Mutational analysis of a nanobody designed against a bacterial methylated-DNA--protein-cysteine methyltransferase

The target is a bacterial protein annotated as a methylated-DNA--protein-cysteine methyltransferase, and the sequence used here may be a single domain of it. The site combines a patch of helices and adjoining loops with a strand near the C-terminus.

Target sequence: MPHFNSELFRQEVINIVSQIPRGRVLTYGQIARLAGHPLHARHVGNALHGLSDEAIPCHRVVNSAGRLAPNWPEQRQLLESEGVLFKPNGNVDLKQAQWEITAFSEP

Starting nanobody: EVQLVESGGGLVQAGGSLRLFCAASGFTSSKLGIAWLRQAPGKRREWVAYISSGGSAKYADSVRDRFTISRDNAKNTVSLQMNSLKPEDTAIYFCAAAFRIGIGPGRWRLLALHWGQGTQVTVSS

Here is the predicted structure of the unmutated complex.
Amino acid sequence: MPHFNSELFRQEVINIVSQIPRGRVLTYGQIARLAGHPLHARHVGNALHGLSDEAIPCHRVVNSAGRLAPNWPEQRQLLESEGVLFKPNGNVDLKQAQWEITAFSEP
Amino acid sequence: EVQLVESGGGLVQAGGSLRLFCAASGFTSSKLGIAWLRQAPGKRREWVAYISSGGSAKYADSVRDRFTISRDNAKNTVSLQMNSLKPEDTAIYFCAAAFRIGIGPGRWRLLALHWGQGTQVTVSS
Repeated sequence: MPHFNSELFRQEVINIVSQIPRGRVLTYGQIARLAGHPLHARHVGNALHGLSDEAIPCHRVVNSAGRLAPNWPEQRQLLESEGVLFKPNGNVDLKQAQWEITAFSEP
Repeated sequence: EVQLVESGGGLVQAGGSLRLFCAASGFTSSKLGIAWLRQAPGKRREWVAYISSGGSAKYADSVRDRFTISRDNAKNTVSLQMNSLKPEDTAIYFCAAAFRIGIGPGRWRLLALHWGQGTQVTVSS
């Protein structure tokens, strides 16, 4: 089995998150799967923790139910300014905002 | 906003050649390359060729030595020269903004983030 490389994984997570378009979101699990490590959703959160570079749109990452990060009150306003809709329970409406990405294996 | 428009599809006899074009604009990242993908009737979409932002080309085994991907940075276009065409090359061909991501030792995948509407290629026997 291939070894998990946390630094390579962090780089791939940042690359994926950097591409999320304005008005769209990805989930932690979705990003982990796209990076080739579907069981490492918590490592996605760790990889994004503490990033302050405004060019990396960490606010566009939510959990599988569309729930925003705890202790980040500005996240909702950032997403609303981009046209993201929310359900009455405060979660992102994933049917409206979730970005679908297709991955293709090498031959 | 990324936009991709394919052109150049058509009907061609087996053994013939065809050149596809992809007009790409709105890229916000220097890490994005361009992939050509295809989807035959009843089949899953598959990767065909990829050119990185730096100009490095990769090909699926089924088309290696027959297809050539190239980039014209002055015109913001990518083309796919398809030679020695076979009936199994019949498909809708899509241009996509994509990049490679490593998923293990010697393994990778293309993440296709944006794509066009496609252009039909039909190879008759």

Residues are numbered sequentially along each chain, with no antibody numbering scheme. All structures and effects on binding are computed estimates, plausible but never measured.

In the starting design, CDR3 residues Trp108, Leu110 and Ala112 form backbone hydrogen bonds with target Glu106, Phe104 and Thr102, respectively. Framework residues Leu37, Arg45, Trp47 and Trp115 gather around target Phe104, while binder Phe99, Ile101, Leu111 and Leu113 reach the helical patch. This design is the first lead, and every mutation is made in the binder and judged against the current lead.

Arg109Leu is predicted to be harmful. Arg109 of CDR3 lies against target Ala103, whereas the leucine mutant cannot be placed reliably on the target. A shorter, nonpolar side chain apparently does not replace what arginine provides, so the lead is unchanged.

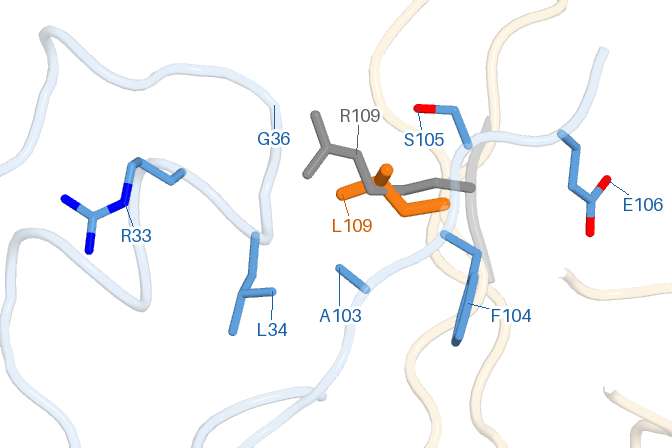
Arg109Leu, with the old side chain in gray, the new one in orange and target residues, including Arg33, Leu34 and Ala103, in blue. Dashes in these pictures mark polar contacts in a single prediction; some don't hold up in repeat predictions, and the text doesn't count them.

Trp108Tyr is predicted to be harmless. Tyrosine keeps the backbone pairing and packing with target Glu106 but loses a further hydrogen bond to it. New contacts elsewhere with target Gln19 and Glu106 may offset losses at Glu12 and Ile16, and the mutant is not adopted.

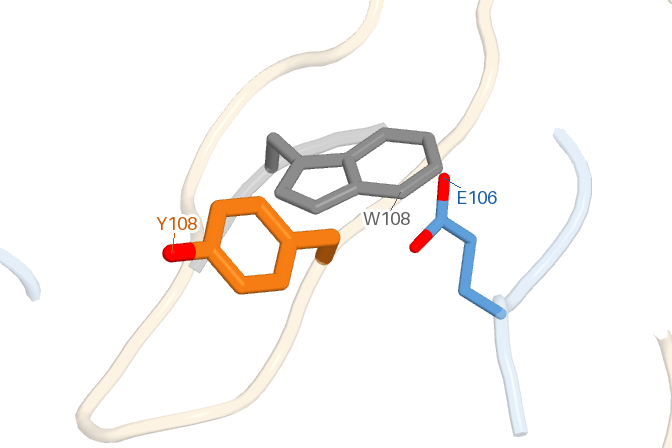
Trp108Tyr beside target Glu106.

The prediction for Ala112His is that it is harmful, and alanine stays. Ala112 pairs with the backbone of target Thr102 and touches Phe104, but histidine leaves no well-defined complex. Its ring may be too bulky to sit so close to the strand.

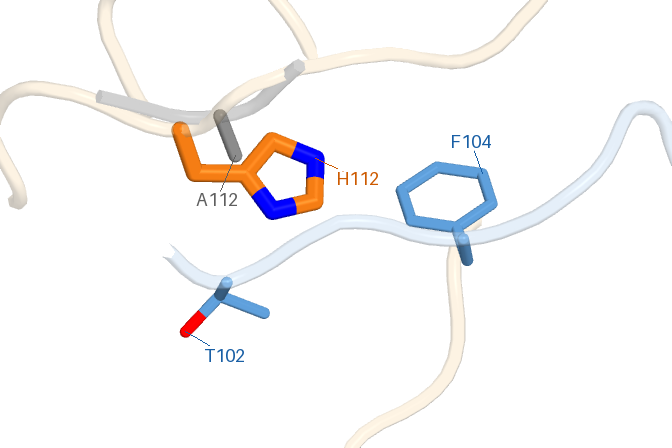
Ala112His with target Thr102 and Phe104.

Leu110Ile is predicted to be neutral and is not carried forward. Both residues bond to target Phe104 through the backbone, which probably explains the tolerance, although a few contacts elsewhere disappear.

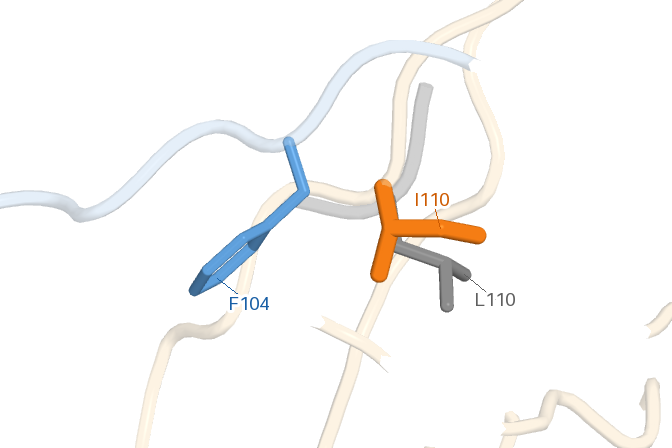
Leu110Ile next to target Phe104.

Arg109Ala is predicted to be very harmful and is rejected. With the side chain that met target Ala103 cut back to a methyl group, no dependable binding mode remains. Arginine's reach or charge may matter more than that modest contact suggests.

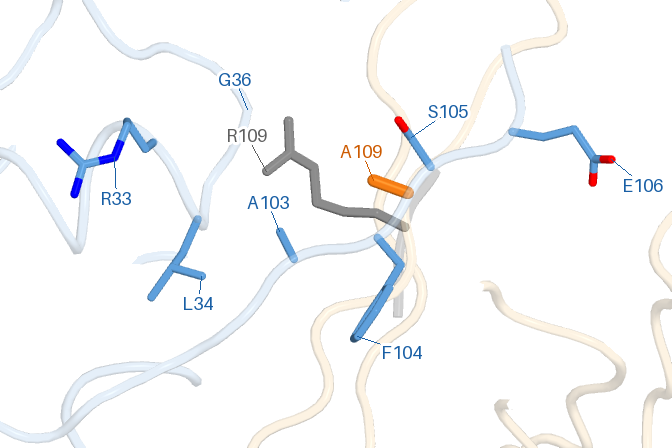
Arg109Ala among target Arg33, Leu34, Gly36 and Ala103 to Glu106.

Together, Ser29Tyr and Ala112Thr are predicted to be harmless, leaving the current lead in place. Ser29 in CDR1 only grazes target Gln19, and tyrosine finds no lasting partner. Thr112 preserves alanine's contacts and adds a hydrogen bond to the backbone of target Thr102, but binder Trp108 loses its backbone pairing and Trp115 its contact with Thr102.

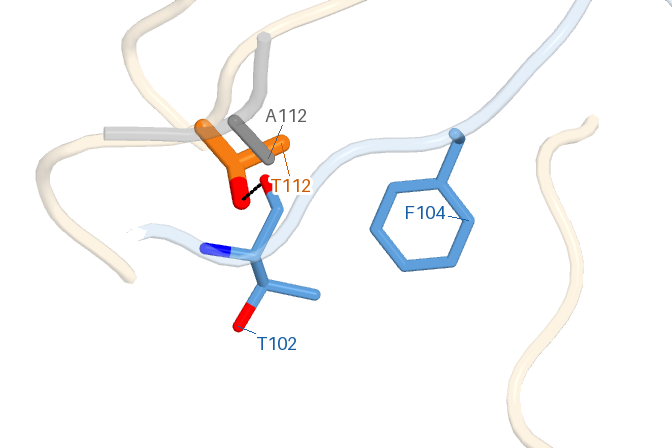
Ala112Thr with target Thr102 and Phe104.

The mutant carrying Trp108Arg and Ala112Val is predicted to be neutral and is not retained. Arg108 maintains the backbone bond and packing with target Glu106, though not tryptophan's additional hydrogen bond. Val112 reproduces alanine's contacts with target Thr102 and Phe104, suggesting room for a small branched side chain.

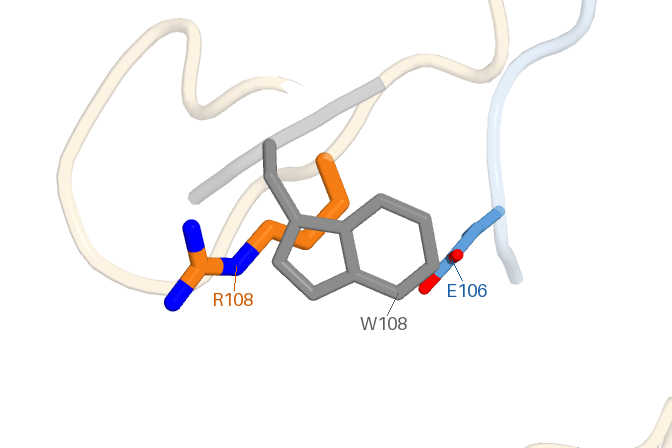
Trp108Arg beside target Glu106.

Combining Arg109Trp with Leu113Ile is predicted to be harmful, so neither is kept. In the lead, Arg109 meets target Ala103, and Leu113 nestles among target Gln19, Trp99 and Ile101. The mutant's placement is uncertain. Loss of arginine is a plausible cause given the single mutants, but the altered branching at position 113 could contribute.

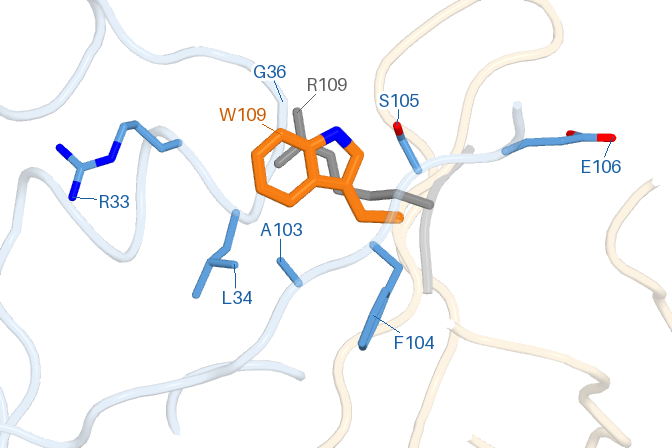
Arg109Trp with target residues including Arg33, Leu34 and Ala103.

Ile103Tyr with Arg109Trp is predicted to be harmful and is set aside. Binder Ile103 normally rests on target Gly36, and this mutant has no reliable docked arrangement. Because it also lacks Arg109, it says little about tyrosine at position 103.

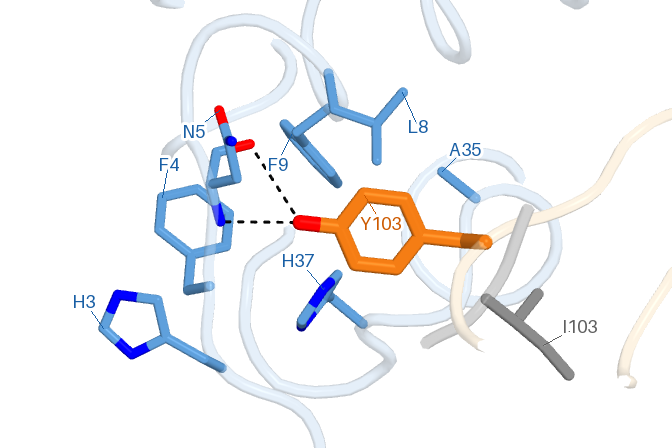
Ile103Tyr with target residues including Phe4, Leu8, Phe9, Ala35 and His37.

The pair Phe99Pro and Pro105Val is predicted to be severely harmful, and the lead stands. Phe99 covers target Asn15, Ile16 and Gln19, whereas Pro105 has no persistent contact. No convincing complex emerges for the mutant. Proline at 99 may remove helix packing and distort CDR3, although the two mutations are not tested separately.

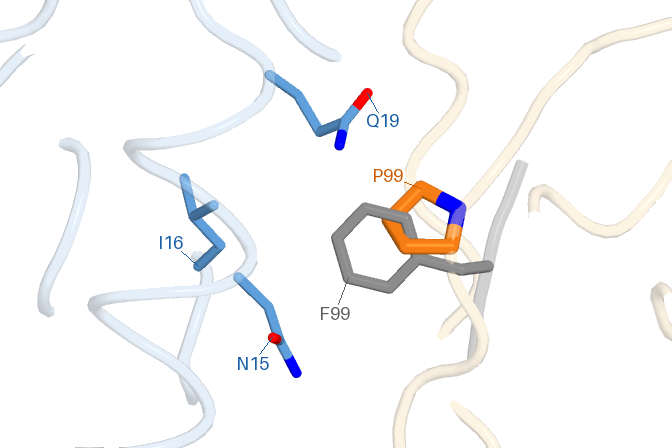
Phe99Pro, overlaid on the earlier design's pose, with target Asn15, Ile16 and Gln19.

Gly102Asn is predicted to be helpful. The backbone hydrogen bond to target Glu12 persists, and the new side chain reaches target Leu8, which glycine does not. This added packing seems to outweigh the loss of the backbone bond between binder Trp108 and target Glu106. The mutant becomes the current lead.

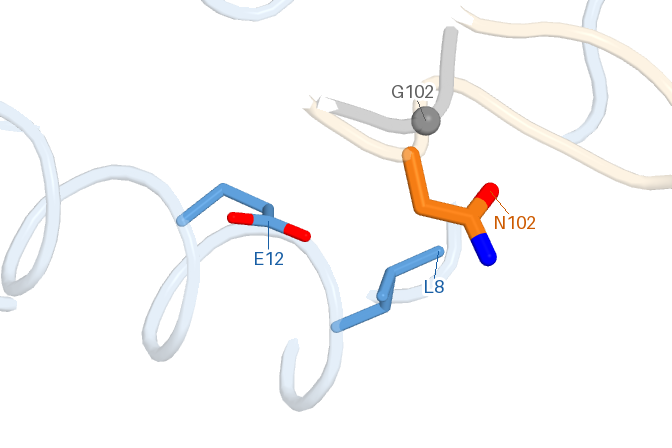
Gly102Asn with target Leu8 and Glu12.

Lys31Glu plus Arg109Tyr is predicted to be very harmful and is discarded. In the current lead, Lys31 touches target Asn15, and Arg109 hydrogen-bonds to the backbone of target Arg33. Glu31 loses steady contact, while Tyr109 bonds to the backbone of target Leu34 instead and lies against Leu34, Ala103 and Ser105. Binder Asn102 also loses its hold on target Leu8 and Glu12. The extra aromatic packing apparently cannot compensate, though either mutation may be responsible.

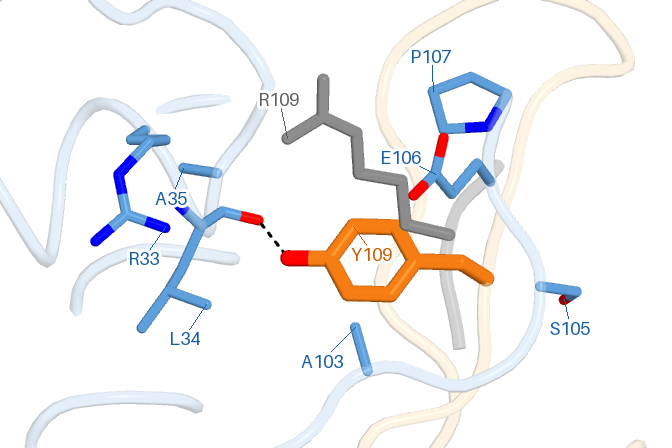
Arg109Tyr with target residues including Arg33, Leu34, Ala103 and Ser105.

Made together, Pro105Gly and Trp108Tyr are predicted to be helpful. Tyr108 gives up tryptophan's hydrogen bond to target Glu106 but restores the backbone pairing there, and Gly105 just brushes target Pro2. Binder Arg100 gains a salt bridge to Glu106 and Lys31 a hydrogen bond to target Asn15, while Trp47 loses one to target Ser105. Since Trp108Tyr alone is neutral in the starting design, glycine's flexibility may help the loop settle, but the backgrounds differ and the credit cannot be assigned. Both mutations enter the current lead.

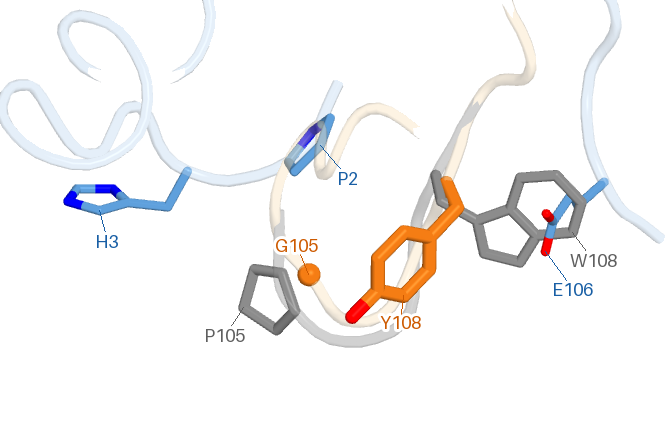
Trp108Tyr and Pro105Gly with target Pro2, His3 and Glu106.

Arg100Lys with Ile101Phe is predicted to be harmful, and neither is carried forward. Phe101 extends isoleucine's contact with target Glu12 to Ile16, Leu34, Ala35 and Ala103, but Lys100 fails to keep the salt bridge to target Glu106. Binder Leu111 loses its packing against Ile16 and Ala103, and Ala112 its backbone bond to target Thr102. The larger ring may displace its neighbours, at a cost that new polar contacts from binder Lys58 and Arg109 do not appear to repay.

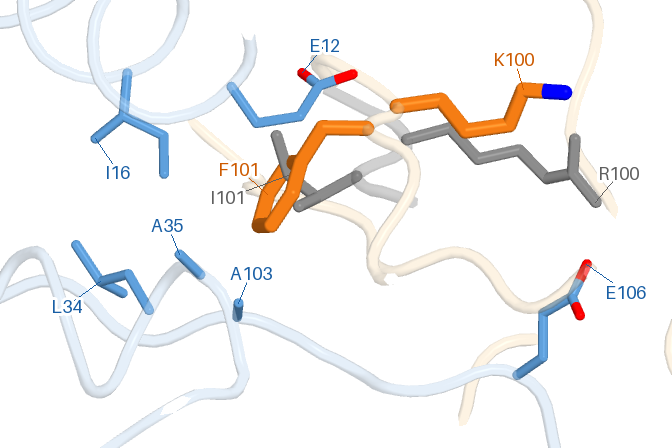
Ile101Phe and Arg100Lys with target Glu12, Ile16, Leu34, Ala35, Ala103 and Glu106.

Phe99Leu is predicted to be very helpful and gives the new lead. Phenylalanine contacts target Asn15 and Gln19, whereas leucine contacts Asn15 and the nonpolar Ile16. Binder Ile101 gains packing against target Ala35, and Trp115 against target Phe104, although the Lys31 hydrogen bond is lost. The smaller aliphatic side chain probably fits the helix better and lets the surrounding interface close up.

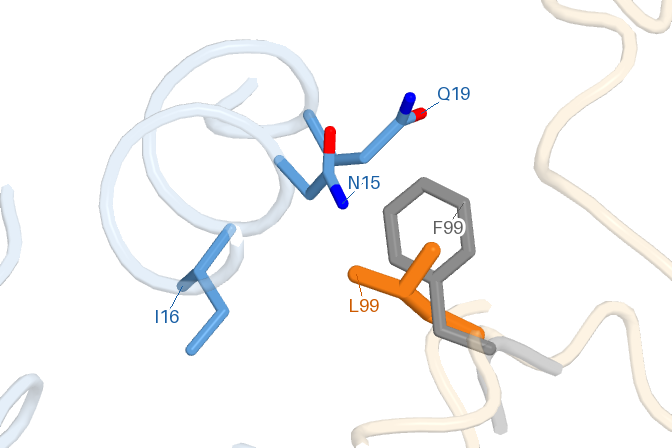
Phe99Leu with target Asn15, Ile16 and Gln19.

Asn102Glu is predicted to be harmless, and asparagine is retained. Glutamate makes the same contact with target Leu8 and the same backbone bond to Glu12, so having a side chain here seems to matter more than having an amide.

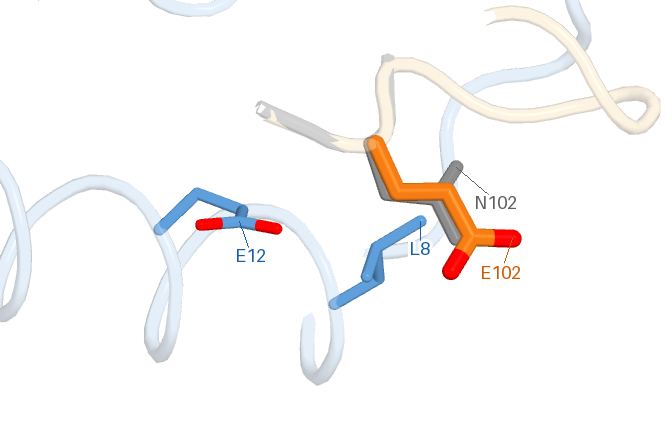
Asn102Glu with target Leu8 and Glu12.

The best design overall carries Phe99Leu, Gly102Asn, Pro105Gly and Trp108Tyr. It is predicted to bind far better than the starting nanobody, and its interface is modelled with confidence.

Final nanobody: EVQLVESGGGLVQAGGSLRLFCAASGFTSSKLGIAWLRQAPGKRREWVAYISSGGSAKYADSVRDRFTISRDNAKNTVSLQMNSLKPEDTAIYFCAAALRINIGGGRYRLLALHWGQGTQVTVSS

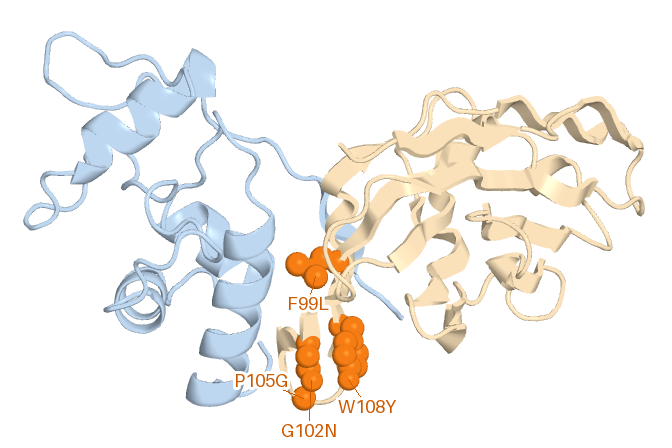
The final complex, with the target in pale blue, the binder in pale orange and the side chains that differ from the start as orange spheres.

The predictions favor a binder that pairs with the target strand while covering the neighbouring helices. Binder positions 108, 110 and 112 supply the backbone pairing and allow some variety: tryptophan, tyrosine or arginine at 108, leucine or isoleucine at 110, and a small residue such as alanine, threonine or valine at 112. Framework residues surround target Phe104, and binder Arg100 complements target Glu106. On the helical side, the predictions favor leucine at 99 and asparagine or glutamate at 102 to reach target Leu8, supported by aliphatic packing from binder Ile101, Ile103, Leu111 and Leu113. They favor keeping Arg109, whose long side chain can reach the backbone of target Arg33, since every mutant lacking it fares worse. They disfavor histidine at 112 and, on the evidence of double mutants only, proline at 99 and the pairing of lysine at 100 with phenylalanine at 101.